# Reshaping a nanobody against an archaeal acyl-CoA thioesterase

The surface this nanobody covers on its target, an acyl-CoA thioesterase from Euryarchaeota, consists of an exposed β-strand, a hydrophobic helix face beside it and a nearby acidic loop. The structures and binding effects described here may be plausible, but all are computed rather than measured.

Target sequence: MFGMAHGGAIFSLLDGAFEMAANSHGTVAVALSMNITYIKPPSIGDVLYAEAGEVSKSGRIGTYAINVKTEGDNLIAICQALAYRKRDKLPFLD

Starting nanobody: QVQLVESGGGSAQPGGSLRLSCAVSGSIGRIESLGWFRQAPGKQRELVARIRAEGDETNYADSVKGRFTISRDNGWNTVYLQSNSLKPEDSAVYYCNVRALGRGSGFGFSYWGQGTQVTVSS

Numbering runs sequentially along each chain, rather than by an antibody scheme. The binder's CDR3 loop pairs backbone to backbone with the target's Leu48 and Ala50, while its side chains reach the helix and the acidic loop. Each trial alters the best design so far.

## Trial 1: serine in place of Gly29

Serine in place of Gly29 does essentially nothing to predicted binding. Neither residue makes lasting contact with the target from this CDR1 position, and glycine stays.

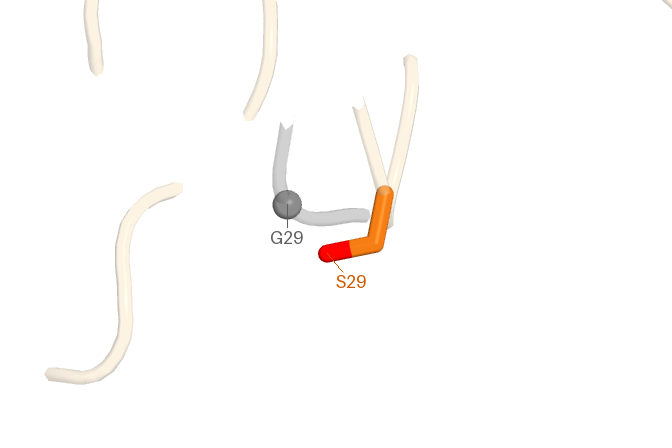
Serine in place of Gly29, with no target residue near enough to draw; close-ups show old side chains in gray, new ones in orange and target residues in blue. Dashes in these pictures mark polar contacts in a single prediction; some don't hold up in repeat predictions, and the text doesn't count them.

## Trial 2: proline in place of Ala100, isoleucine in place of Leu101

With Pro100 and Ile101 in CDR3, the complex is predicted to be less stable. Ala100 grazes the target's Tyr49 and Leu101 rests against it, but the variant has no reliable placement. Either residue could distort the loop by restricting its backbone, and both are dropped.

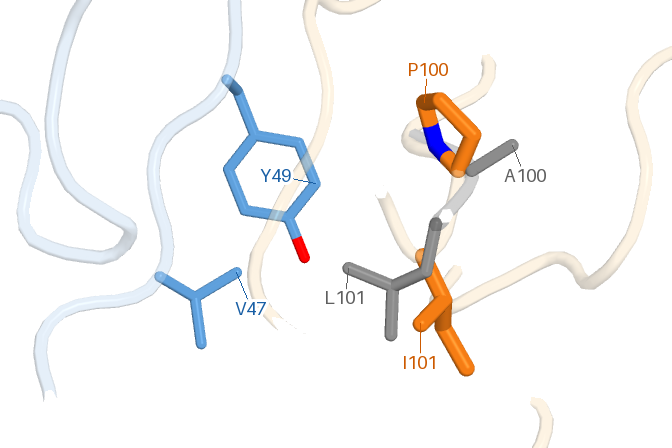
Pro100 and Ile101, laid onto the earlier pose, beside the target's Val47 and Tyr49.

## Trial 3: alanine in place of Gly106

Introducing alanine in place of Gly106 raises the predicted affinity. The backbone hydrogen bond to the target's Leu48 is unchanged, so contacts do not explain the gain. Alanine, being less flexible, may help hold CDR3 in its bound shape. The change is carried forward.

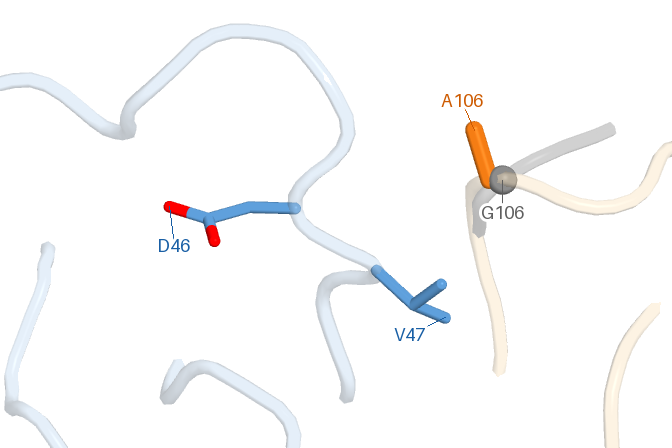
Alanine in place of Gly106, near the target's Asp46 and Val47.

## Trial 4: tyrosine in place of Ser110, histidine in place of Tyr111

Together, Tyr110 and His111 greatly weaken the modelled interaction, leaving the pose uncertain. Ser110 hydrogen-bonds to the target's Ala50 backbone and to Glu51, while Tyr111 brushes Met20. A large ring may not fit in serine's place, though neither change is tested alone. Both are discarded.

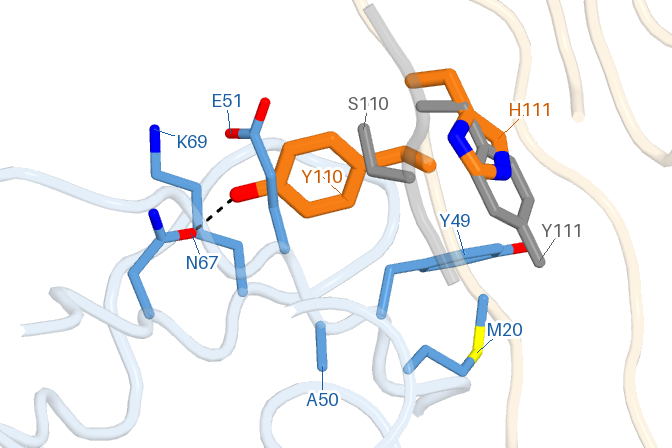
Tyr110 and His111 near the target's Met20, Ala50 and Glu51.

## Trial 5: histidine in place of Arg99, tryptophan in place of Gly108, valine in place of Ser110

The His99, Trp108 and Val110 variant is predicted to be strongly affinity-reducing, and no dependable pose emerges. It gives up the arginine that forms a salt bridge with the target's Asp73, adds bulk within the paired strand and removes the hydroxyl beside Glu51. Any of these could be responsible, and none is kept.

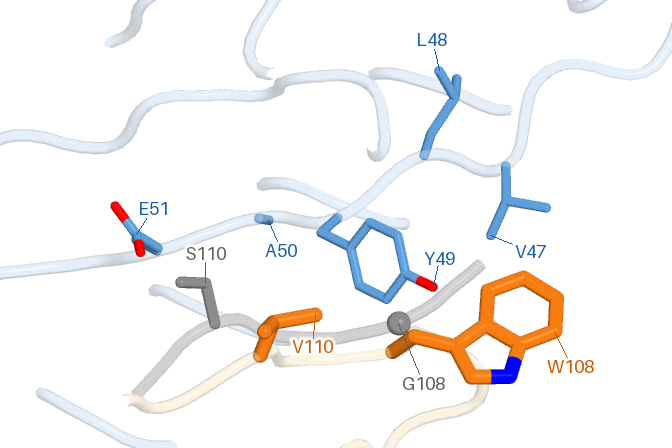
Trp108 and Val110 along the target strand from Val47 to Glu51.

## Trial 6: isoleucine in place of Glu32, lysine in place of Arg50 and Gly108

What Ile32, Lys50 and Lys108 do to predicted binding is reduce it. In CDR1, Ile32 only skims the target's Tyr49, where glutamate sat against it. In CDR2, the salt bridge from position 50 moves from the target's Asp73 to Glu71.

Lys108 lies against the target's Val47 and Tyr49, but both it and Ala106 lose their backbone bonds to Leu48. Binder Arg45 also nears the like-charged target Lys69. Frayed strand pairing plausibly contributes to the loss, and the variant is set aside.

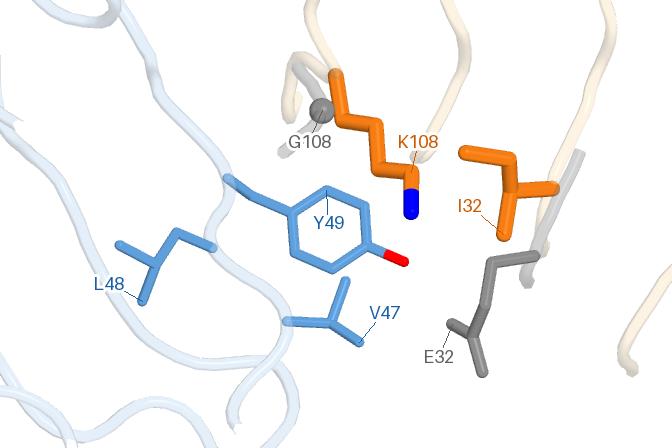
Lys108 and Ile32 beside the target's Val47, Leu48 and Tyr49.

## Trial 7: valine in place of Phe109

If the binder acquires valine in place of Phe109, the complex is expected to be far less stable, with no well-defined pose. The phenyl ring fills a hydrophobic pocket formed by the target's Leu13, Gly16, Ala17, Met20 and Ala50. Valine is nonpolar but probably too short, so phenylalanine stays.

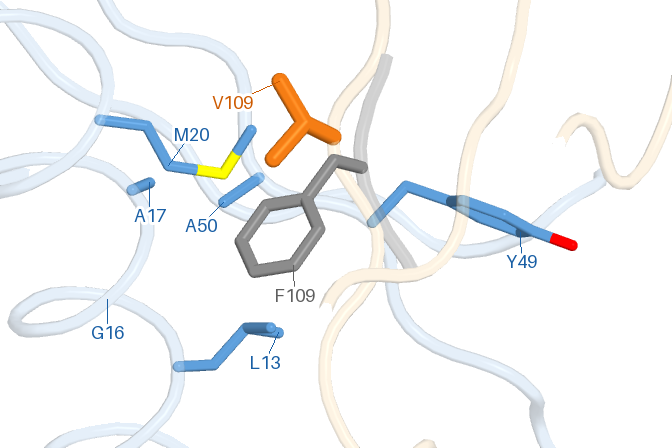
Valine in place of Phe109, facing the target's Leu13, Gly16, Ala17 and Met20.

## Trial 8: asparagine in place of Phe109

Putting asparagine in place of Phe109 sharply lowers the predicted affinity, and the binder again cannot be placed reliably. A small polar amide would likely underfill the pocket and find few hydrogen-bond partners there. It is rejected.

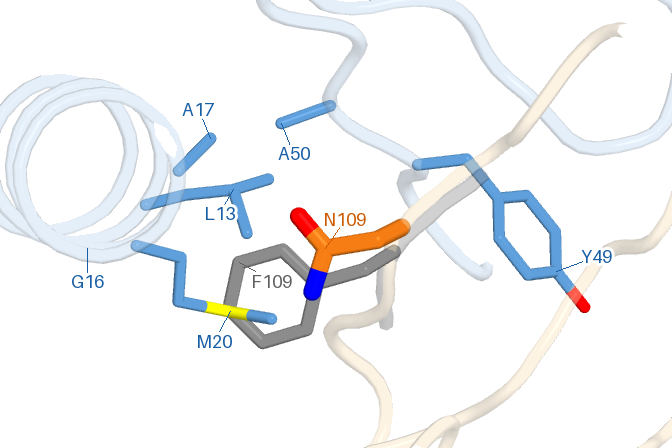
Asparagine in place of Phe109, facing the target's Leu13, Ala17, Met20 and Ala50.

## Trial 9: tyrosine in place of Ala106, lysine in place of Ser110

Tyr106 with Lys110 severely weakens the predicted interaction and leaves the pose unresolved. Both put large side chains where small residues bond to the target's backbone, at Leu48 and Ala50. Lysine could in principle pair with the target's Glu51, but crowding at either site may dominate. Neither is retained.

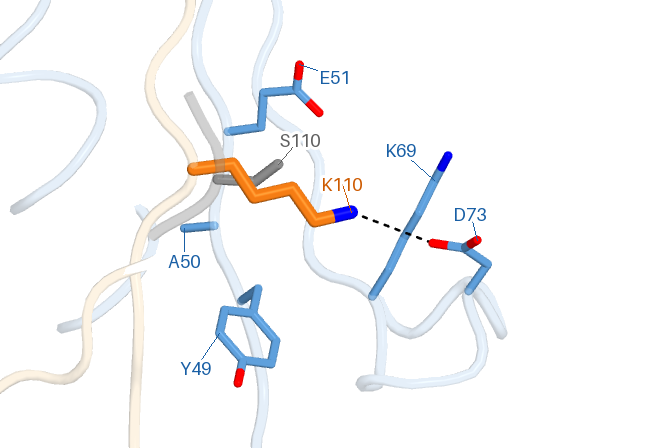
Lysine in place of Ser110, near the target's Glu51, Lys69 and Asp73.

## Trial 10: phenylalanine in place of Leu101

Phenylalanine in place of Leu101 is computed to be a strongly affinity-reducing change, with no trustworthy pose. Leucine sits against the target's Tyr49, and a larger, rigid ring may not fit the same space. Leucine remains.

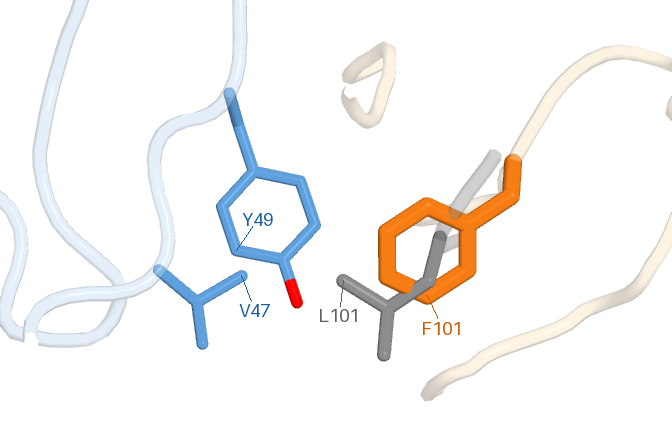
Phenylalanine in place of Leu101, beside the target's Val47 and Tyr49.

## Trial 11: alanine in place of Leu101

Alanine in place of Leu101 reduces predicted binding. It loses contact with the target's Tyr49, and a new hydrogen bond from binder Glu32 to that tyrosine evidently does not compensate. Together with the phenylalanine result, this suggests that the site suits a medium-sized nonpolar side chain. Leucine is kept.

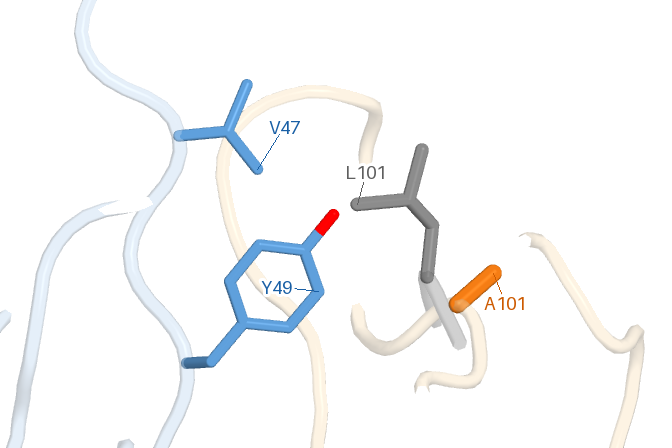
Alanine in place of Leu101, beside the target's Val47 and Tyr49.

## Trial 12: arginine in place of Glu32, tyrosine in place of Phe109

Once the binder has Arg32 and Tyr109, the complex is predicted to be more stable. Arginine keeps glutamate's contact with the target's Tyr49 and adds a salt bridge to Glu71. Tyrosine occupies the same pocket as phenylalanine, and Ala106 now meets the target's Val47. Charge complementarity is an attractive explanation, but neither change is isolated. Both are carried forward.

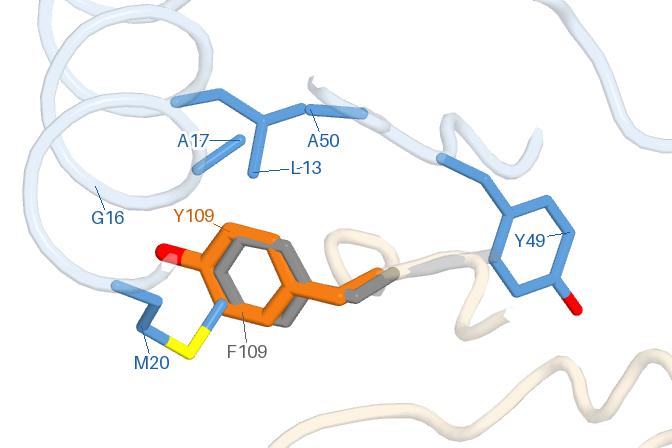
Tyrosine in place of Phe109, among the target's Leu13, Gly16, Ala17 and Met20.

## Trial 13: histidine in place of Arg32, tyrosine in place of Ala100, threonine in place of Ser110

Introducing His32, Tyr100 and Thr110 greatly lowers the predicted affinity. Histidine hydrogen-bonds to the target's Tyr49 and Glu71, but the salt bridge is gone. Tyr100, like alanine, hardly reaches Tyr49. Threonine keeps the backbone bond to the target's Ala50 yet loses Glu51, despite having a hydroxyl.

Binder Leu101 and Ala106 also slip off the target's Val47. These losses apparently outweigh new contacts, such as binder Ile28 against Met20, and the set is dropped.

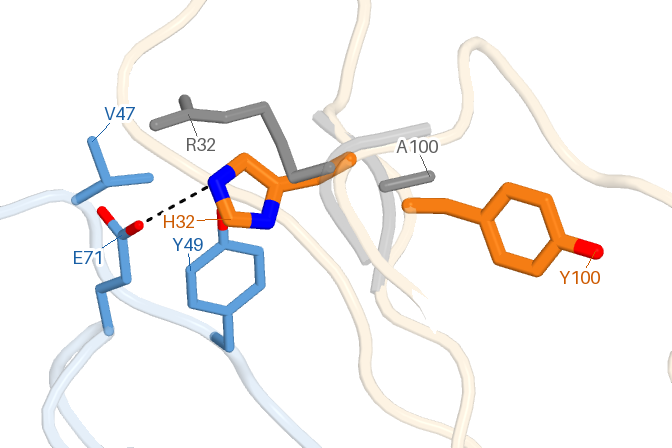
His32 and Tyr100 near the target's Val47, Tyr49 and Glu71.

## Trial 14: glutamine in place of Phe107, valine in place of Tyr109, histidine in place of Ser110

Combining Gln107, Val109 and His110 drastically weakens the modelled interaction, and no convincing pose remains. Phe107 covers the target's Ala9, Leu13 and Leu48, a nonpolar patch that seems ill suited to glutamine. Val109 has already fared badly alone, so little can be inferred about its companions. All are discarded.

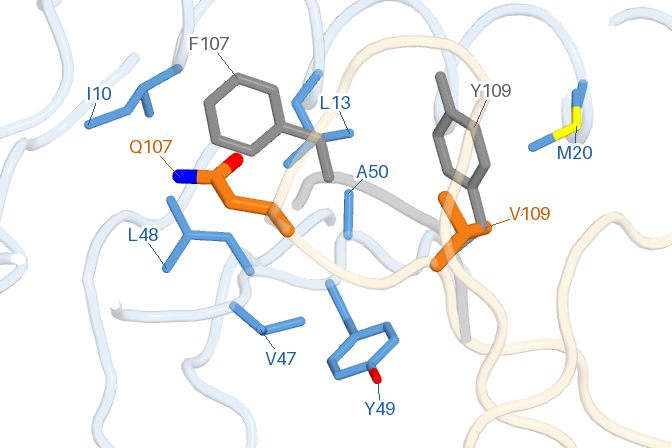
Gln107 and Val109, laid onto the earlier pose, near the target's Leu13, Met20 and Leu48.

## Trial 15: methionine in place of Phe107, alanine in place of Gly108

The Met107 and Ala108 variant is predicted to be heavily affinity-reducing, and its placement is unclear. Methionine preserves nonpolar character beside the target's Leu13 and Leu48. Gly108 bonds to the backbone of the target's Leu48 and Ala50, where even a methyl group might disturb the pairing. The cause is not isolated, and neither change stays.

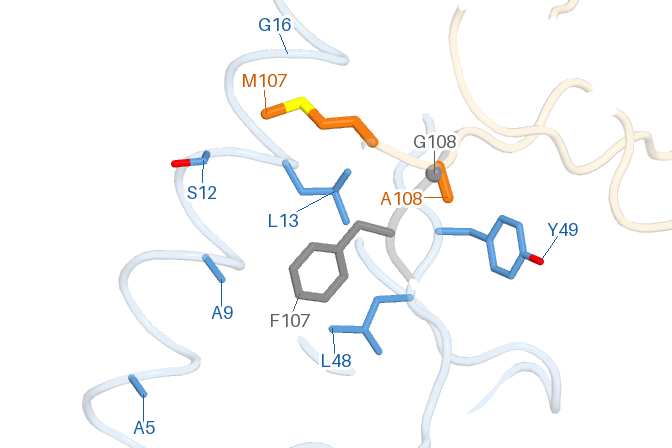
Ala108 and Met107 near the target's Leu13, Leu48 and Tyr49.

## Trial 16: leucine in place of Arg50, serine in place of Arg99, isoleucine in place of Ser110

Leu50, Ser99 and Ile110 together reduce predicted binding steeply, without yielding a credible pose. Both arginines form salt bridges with the target's Asp73, and Arg99 also engages Tyr49 and the Glu71 backbone. Neutral replacements cannot pair charges, and isoleucine has no hydroxyl for Glu51. The variant is abandoned.

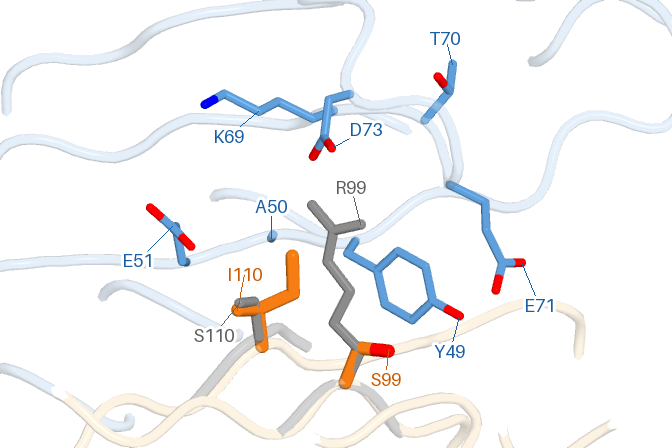
Ile110 and Ser99, laid onto the earlier pose, near the target's Tyr49, Glu51, Glu71 and Asp73.

## Trial 17: methionine in place of Arg50, valine in place of Tyr109

Given Met50 and Val109, the complex is expected to be much less stable, and its arrangement is uncertain. Methionine cannot form the salt bridge to the target's Asp73, but valine's probable underfilling of the pocket could account for the result alone. Neither is adopted.

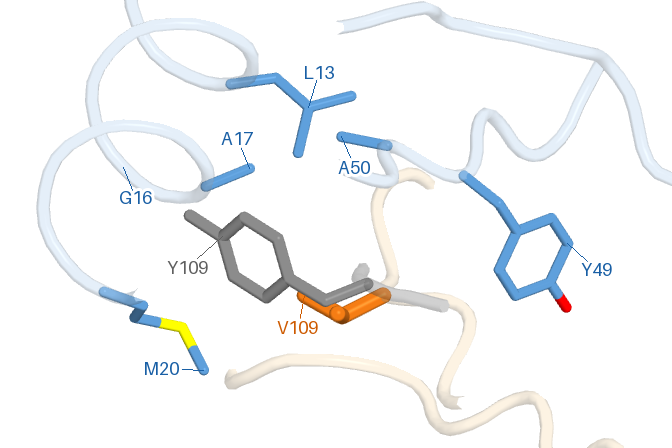
Valine in place of Tyr109, facing the target's Leu13, Gly16, Ala17 and Met20.

## Trial 18: leucine in place of Gly102 and Phe107, phenylalanine in place of Tyr109

Introducing Leu102, Leu107 and Phe109 raises the predicted affinity. Leu102, like glycine, has no persistent target contact. Leu107 keeps the target's Leu13 and Leu48 but gives up Ala9, and Phe109 meets the same pocket residues as tyrosine. These contacts do not explain the gain or single out one change. All three are carried forward.

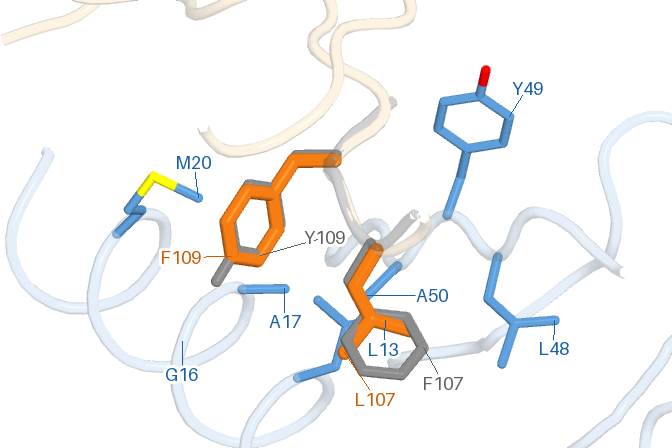
Phe109 and Leu107 near the target's Leu13, Met20, Leu48 and Ala50.

## Trial 19: serine in place of Ala100, tryptophan in place of Phe109, histidine in place of Tyr111

Ser100, Trp109 and His111 jointly weaken the predicted interaction by a wide margin. Serine, like alanine, only grazes the target's Tyr49, and tryptophan still occupies the pocket, but histidine loses Met20. Binder Arg32 also stops packing against Tyr49, and Leu101 against Val47. The larger indole may shift the loop, though it is not tested alone. None is kept.

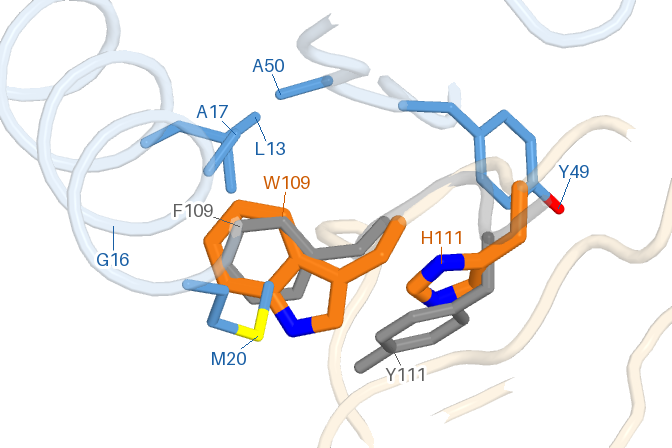
Trp109 and His111 near the target's Leu13, Gly16, Ala17 and Met20.

## The resulting design

The best design overall comes from trial 18. It differs from the start at Arg32, Leu102, Ala106 and Leu107, and is predicted to bind far better, with a confidently modelled interface.

Final nanobody: QVQLVESGGGSAQPGGSLRLSCAVSGSIGRIRSLGWFRQAPGKQRELVARIRAEGDETNYADSVKGRFTISRDNGWNTVYLQSNSLKPEDSAVYYCNVRALLRGSALGFSYWGQGTQVTVSS

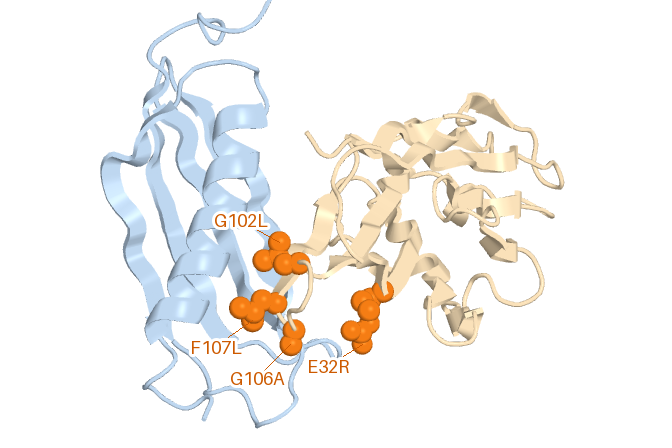
The final complex, with the target pale blue, the binder pale orange and side chains that differ from the start as orange spheres.

## What this target wants

The predictions favor a CDR3 that pairs with the target's Leu48 and Ala50 through small residues: Ala106, Gly108 and Ser110. Serine also engages the target's Glu51, as does framework Trp112. Every variant replacing Gly108 or Ser110 fares worse, although always alongside other changes.

Between these small residues, the models favor nonpolar side chains facing the helix: leucine or phenylalanine at 107, and phenylalanine or tyrosine in the pocket at 109. Binder Tyr111 covers the target's Met20, while Leu101 fits against Val47 and Tyr49. Arginines at binder positions 32, 50 and 99 complement the target's Glu71 and Asp73.

The clearest things to avoid, judging by single changes, are valine or asparagine at 109 and alanine or phenylalanine at 101. Combined changes also argue, less directly, against crowding the paired strand or removing the positive charges that face the acidic loop.